Biochemist: A tryptophan on a strand, with loops all around, marks this site on an EVE domain-containing protein from Sphingomonas.

The target reads: MAYWFLRSEPEVYGWDHLVKDKVTEWDGIRNYTARNFLKDMQVGDRAILYHSNTEKACAGVMEITRTWQPDGEKGDWASVQVKPVAPLEHHVTLAEMKAEPRLAKIEVLRQSRLSVTPVRDDEWKVLMEMAKG

The starting nanobody reads: QVQLVESGGGLVQAGGSLRLSCAASGFTLDDYNMNWFRRAPGKEREFVAAITPSRGKTFYTDSVQGRFTISRDHAKNTVSLQMNSLRPEDTAVYYCAASEGFLSSAPDYWGQGTRVTVSA

Here is the predicted structure of the unmutated complex.
């Protein structure tokens, strides 16, 4: 099982939208590095939905429900399907993640412009611990 | 060089309509998530609408849902925002933006903006 960090603006498409939809296609990604991460995802992988912009916090856990497929007729782009699993009890903030030494090398902090980044197993455990309060 | 140029702003009475347009040069809009943002006086820039590159899925902020329509003209390489039933709170500078990430995430390119004023 692999872990991922997916960012979205909550006013555009956030946790509440995902819960209402029950399942969605994570499509429209047009960055090659992010596209490569989408192609690495497997069914059952878990992802944090990170609310960027106004909240700047982790909001919930999603699950990958279908591996990548072509996104569009042109280019080599990818999309995956996701569903909500559970909201986080505590929305772990960007500031809290930056202050946590065990997350010092987490890819989302180093690649702040990527909307899709990997999370190591040890980093995921830390994030889940922080999310319980 | 990549440029986004908005047009169509102006003064309109409440209940009226405007159509904003955004023309791109130096790239093809079909390859990006195209977005409209706005900045009201004394407020931070906020998301208004987005359209995805392939499937053309549209997303709107709650306050404009059902009143605004984002669309893309493939042949003209433009994205438009049809704004109906305008309210004074829609008064803002409207910005076109393009993003390689999910929807409006970390836009790579911004226009200079076009001013919309909605009078009571």
């Amino acid at each position: 099982m692999a872990y991922w960090f997916l960012r979205s603006e909550p006013e555009v498409y956030g946790w509440d939208h995902l819960v209402k939809d029950k399942v969605t296609e994570w499509d429209g990604i047009r960055n090659y590095t992010a596209r490569n991460f989408l192609k690495d995802m497997q069914v059952g992988d878990r992802a944090i939905l990170y609310h960027s912009n106004t909240e700047k916090a982790c909001a919930g856990v999603m699950e990958i429900t279908r591996t990548w497929q072509p996104d569009g007729e042109k280019g080599d782009w990818a999309s995956v399907q996701v569903k909500p699993v559970a909201p986080l009890e505590h929305h772990v903030t960007l500031a809290e993640m930056k202050a946590e030494p065990r997350l010092a090398k987490i890819e989302v902090l180093r690649q702040s412009r990527l909307s899709v980044t990997p999370v190591r197993d040890d980093e995921w455990k830390v994030l889940m611990e922080m999310a319980k309060g | 060089q990549v440029q986004l140029v908005e047009s169509g702003g102006g003064l309109v009475q409440a209940g009226g309509s405007l159509r904003l347009s955004c023309a791109a040069s130096g790239f093809t809009l079909d390859d990006y998530n195209m977005n409209w943002f706005r900045r009201a006086p004394g407020k931070e820039r906020e998301f208004v609408a987005a359209i995805t590159p392939s499937r053309g899925k549209t997303f709107y902020t709650d306050s404009v849902q059902g009143r605004f329509t984002i669309s893309r003209d493939h042949a003209k390489n433009t994205v438009s925002l049809q704004m109906n039933s305008l309210r004074p709170e829609d008064t803002a500078v409207y910005y076109c933006a393009a993003s390689e990430g999910f929807l409006s995430s970390a836009p790579d390119y911004w226009g200079q903006g076009t001013r919309v004023t909605v009078s009571a």

How should I read the results?

Structural biologist: The structures and every effect on binding are computational predictions, not measurements. Numbering is sequential along each chain, without an antibody scheme.

Biochemist: The first candidate is D31Y/P53W. In the binder, CDR1's D31 grazes target R30, while CDR2's P53 rests against target G28 and R30. Does the candidate or the start bind more strongly?

Structural biologist: The start is predicted to. The candidate has no reliable placement, so neither replacement can be singled out.

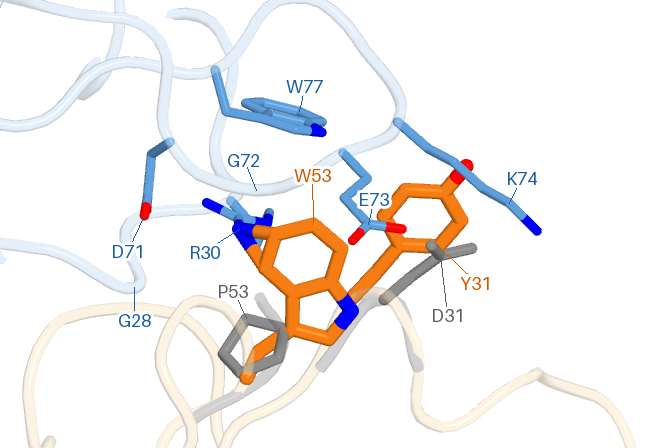
D31Y/P53W near target G28 and R30, with old side chains gray, new ones orange and target residues blue. The close-ups each come from a single predicted structure, whose polar contacts are dashed; a bond that most other predictions lack is treated as absent in the text.

Biochemist: P53D/G101Y changes that proline and a CDR3 glycine that brushes target G28, I29 and S115. How does it compare?

Structural biologist: It probably underperforms the start. Its position on the target is uncertain, leaving the cause open.

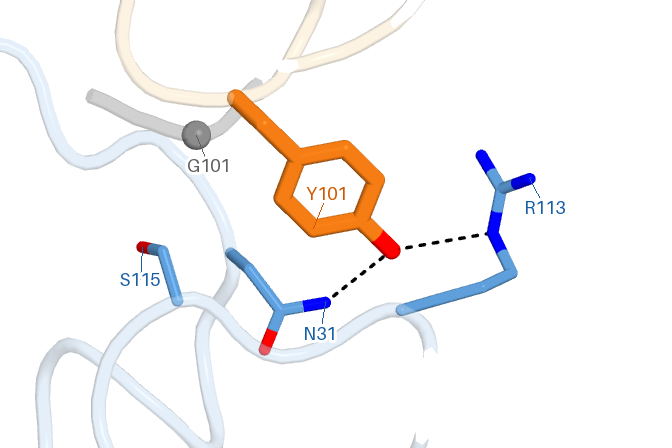
G101Y beside target N31, R113 and S115.

Biochemist: What is the likely effect of P53A alone, removing the ring that meets target G28 and R30?

Structural biologist: A predicted loss in binding, with no dependable pose. Proline may supply both packing and a restraint on the shape of CDR2.

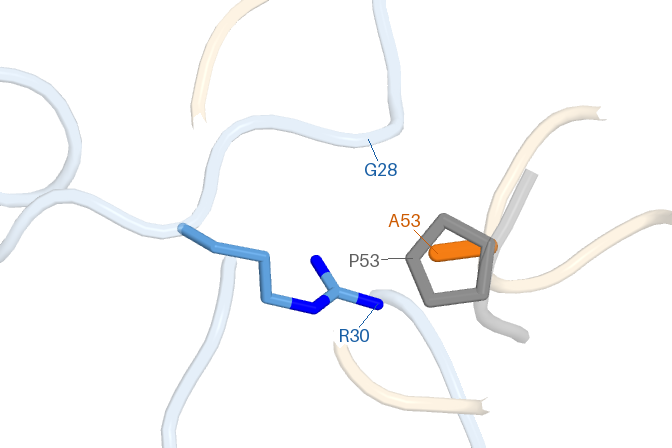
P53A beside target G28 and R30.

Biochemist: Binder S54 hydrogen-bonds to target R30 and the backbone of D71 and G72, while binder K57 forms a salt bridge with target D27. How does S54L/K57N fare?

Structural biologist: Worse, by prediction, and it cannot be placed confidently. Leucine may crowd the target loop, or the lost charge may matter.

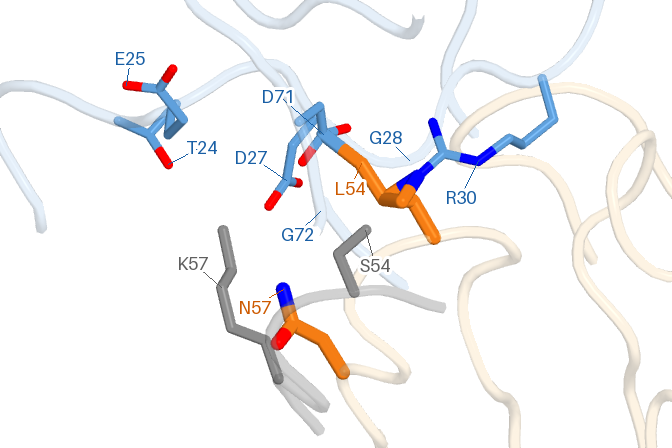
S54L/K57N near target D27, R30, D71 and G72.

Biochemist: S54M/R55L replaces that serine and the binder arginine paired with target D27 and D71. Which is stronger, this or the start?

Structural biologist: The start is expected to bind more strongly. No trustworthy contacts emerge, though leucine would be a poor partner for those carboxylates.

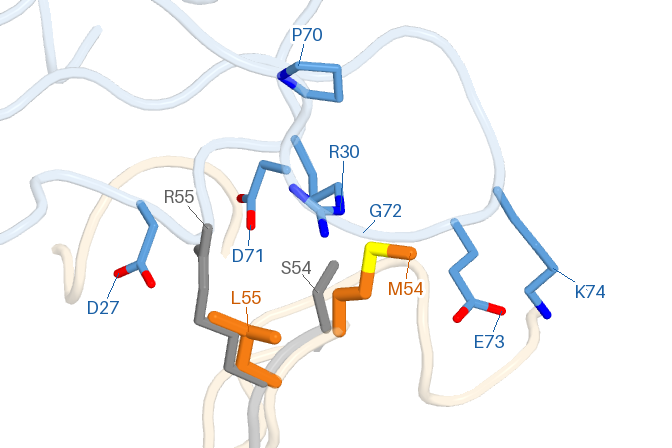
S54M/R55L overlaid on the earlier pose, near target D27, R30 and D71.

Biochemist: Binder F59 lies against target Y13, and binder S104 just reaches target E9 and V12. How do you assess F59I/S104W?

Structural biologist: It probably falls short of the start. Without a settled pose, I cannot separate losing one aromatic side chain from adding another.

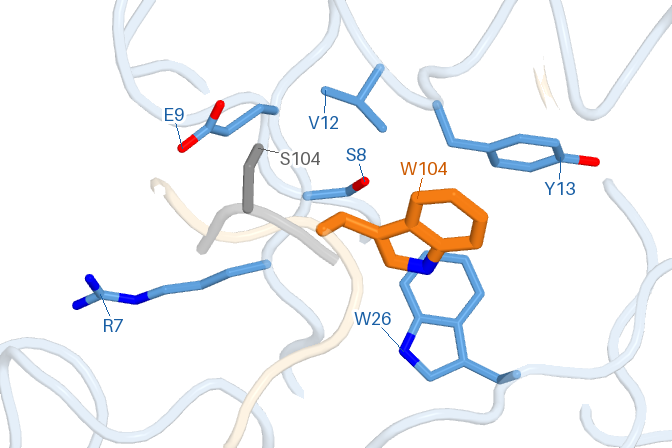
S104W near target R7, E9, V12 and Y13.

Biochemist: P53G/F102Y alters the proline against target G28 and R30, plus the CDR3 ring nestled against target S8, Y13 and W26. What should that do?

Structural biologist: Binding is predicted to weaken, and the geometry is unresolved. Glycine might loosen CDR2, but the tyrosine's share is unknown.

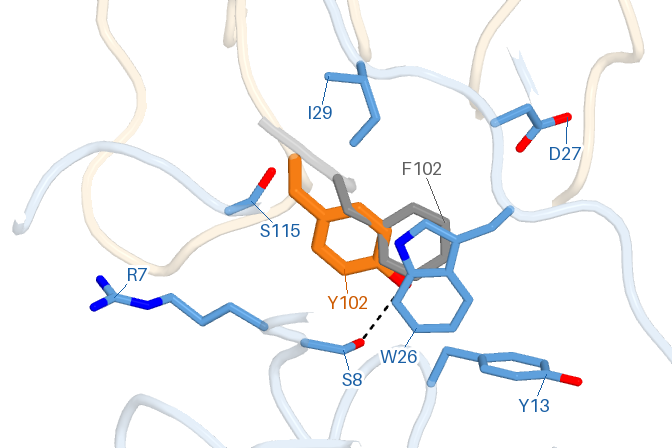
F102Y among target S8, Y13 and W26.

Biochemist: How does S54K/F59V fare, changing the serine beside target D71 and the ring on target Y13?

Structural biologist: It fares worse computationally, with no convincing arrangement. Extra bulk at 54 or reduced packing at 59 could be responsible.

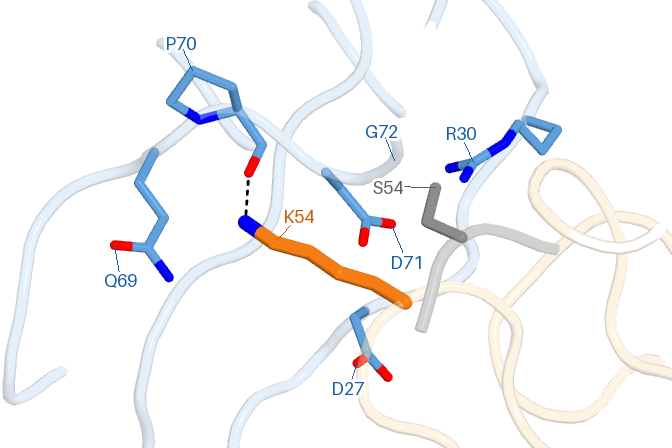
S54K near target R30, D71 and G72.

Biochemist: Binder N33 hydrogen-bonds to the backbone of target G28, which binder G101 also skims. How does N33Q/G101N rank?

Structural biologist: Below the start in predicted binding. The contacts are too uncertain to explain it, although a longer amide at 33 might miss that bond.

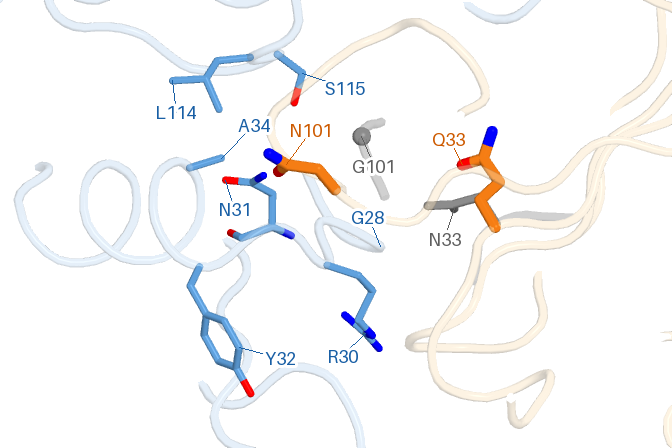
N33Q/G101N overlaid on the earlier pose, near target G28, R30 and S115.

Biochemist: D31E/F102N lengthens the acid near target R30 and replaces the ring against target S8, Y13 and W26. How does it compare?

Structural biologist: It probably underperforms, so the start remains the best design so far. There is no clear pose, but a small amide would plausibly cover those target aromatics poorly.

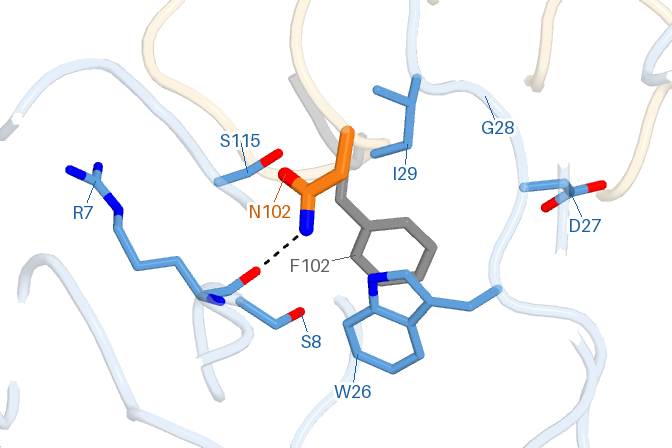
F102N near target S8, W26 and I29.

Biochemist: F102V/L103Y replaces that same ring and the neighboring binder leucine, which touches target V12. What is the likely effect?

Structural biologist: A large predicted gain, and both replacements carry forward. Binder Y103 takes over the packing against target S8, Y13 and W26. It pairs backbones with target E9 and hydrogen-bonds to target D27 and the E25 backbone, while binder V102 makes only light contact.

Elsewhere, binder R55 gains a salt bridge to target E25, and binder S54 loses its bond to target G72. The aromatic patch may be easier to reach from 103, with valine making room, but neither replacement is tested alone.

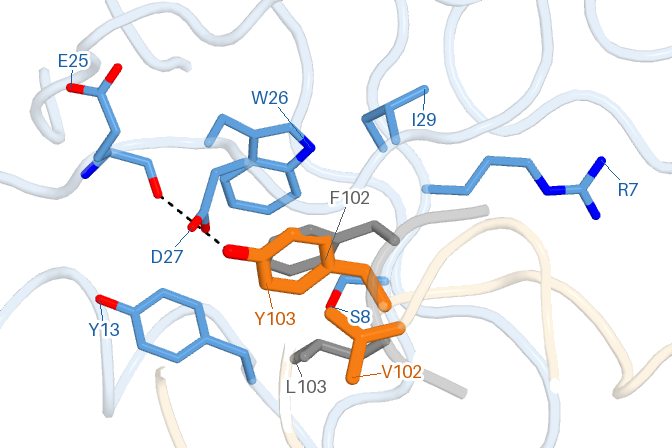
F102V/L103Y among target S8, Y13, E25, W26 and D27.

Biochemist: S54I/Y103F removes that tyrosine's hydroxyl and the serine still bonded to target R30 and D71. How does it fare against the best design so far?

Structural biologist: Far worse in the predictions, with no credible placement. Branched isoleucine may fit badly at 54, or the hydroxyl may help seat the ring at 103.

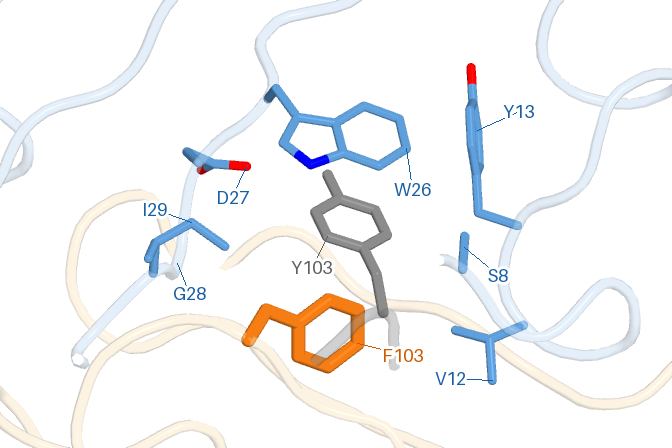
Y103F overlaid on the earlier pose, near target Y13, W26 and D27.

Biochemist: Binder G101 now only grazes target G28. Is the design stronger with or without G101D?

Structural biologist: It is predicted to be far stronger with it, so G101D stays. The aspartate hydrogen-bonds to target S115. Binder V102 now pairs backbones with target G28, and binder T52 packs there in place of P53, while binder K57 loses its salt bridge to target D27. I infer that aspartate anchors CDR3 where glycine leaves it flexible.

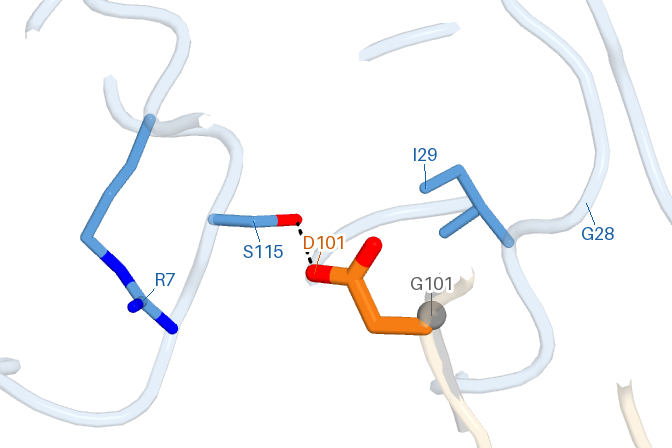
G101D beside target R7, G28, I29 and S115.

Biochemist: Binder E100 lies against target R30 and bonds to its backbone. Binder Y103 now contacts target S8, Y13, W26 and I29, plus the E9 backbone. How do you assess E100D/Y103I?

Structural biologist: It probably underperforms the best design so far by a wide margin. Binder D100 keeps the contacts with target R30, but I103 retains only target S8 and the E9 backbone bond. Lost aromatic packing is the likelier cause, though the replacements come together.

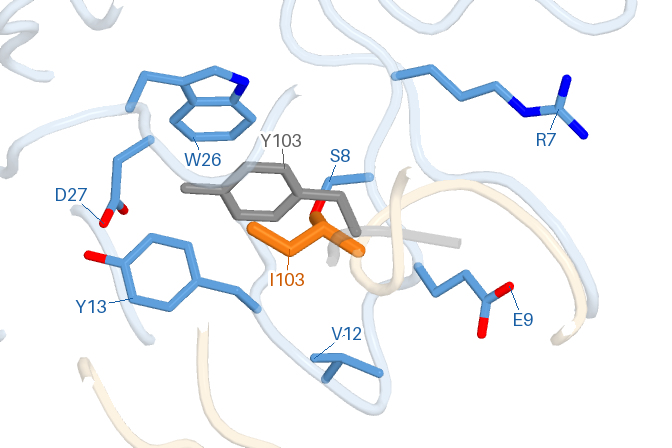
Y103I among target S8, E9, Y13 and W26.

Biochemist: S54G/S104Y removes the serine side chain beside target R30 and D71, and enlarges a residue in faint contact with target R7 and E9. How does it fare?

Structural biologist: It fares better in the predictions, and both replacements are kept. Binder Y104 lies against target R7, S52, R113, L114 and S115, hydrogen-bonding to R7 and the S112 backbone. Binder G54 gives up the serine's bonds, and binder S105 stops packing against target E9. The tyrosine's broad contact may outweigh those losses, though glycine could also ease the CDR2 turn.

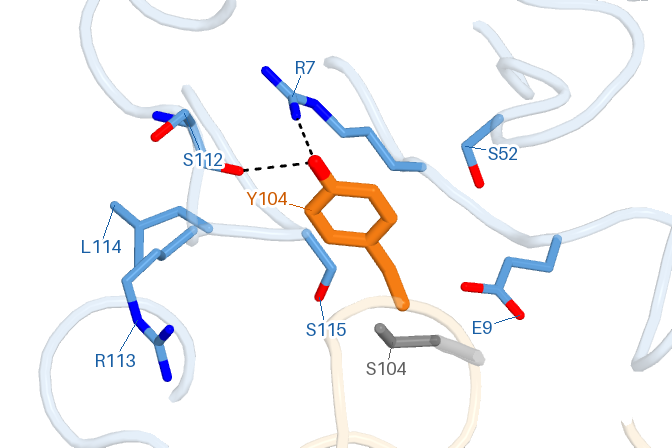
S104Y near target R7, S52, S112, R113, L114 and S115.

Biochemist: Which design is best overall?

Structural biologist: The one carrying S54G/G101D/F102V/L103Y/S104Y. It has a confidently modelled interface and is predicted to bind far better than the start.

Its sequence is: QVQLVESGGGLVQAGGSLRLSCAASGFTLDDYNMNWFRRAPGKEREFVAAITPGRGKTFYTDSVQGRFTISRDHAKNTVSLQMNSLRPEDTAVYYCAASEDVYYSAPDYWGQGTRVTVSA

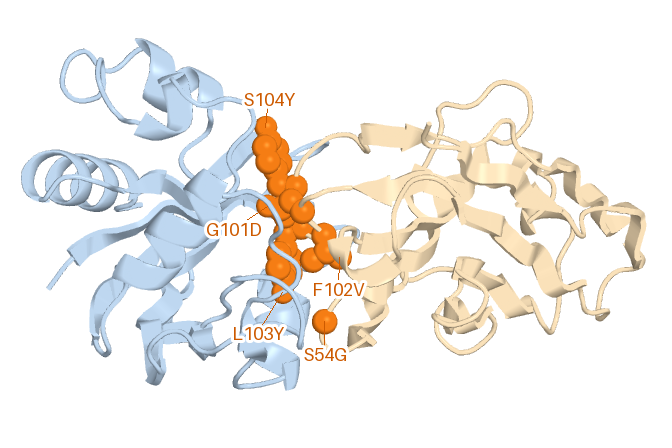
The whole final complex, with the target pale blue, the binder pale orange and side chains that differ from the start as orange spheres.

Biochemist: So what does this target want from a binder?

Structural biologist: The predictions favor an interface built around CDR3. They put tyrosine at 103 against target Y13 and W26, tyrosine at 104 between target R7 and the S112 to S115 loop, and aspartate at 101 bonded to target S115. Binder E100 and a compact V102 pair with the target backbone at R30 and G28.

Around that core, the favored design keeps arginine at 55 facing the target acids E25, D27 and D71, and asparagine at 33 bonded to target G28. Phenylalanines at 47 and 59 cover target E11 to Y13, and proline at 53 meets target R30.

The predictions argue against replacing that proline. They also disfavor candidates with bulky residues at 54 or without a ring against target Y13 and W26, although those cautions rest on paired replacements.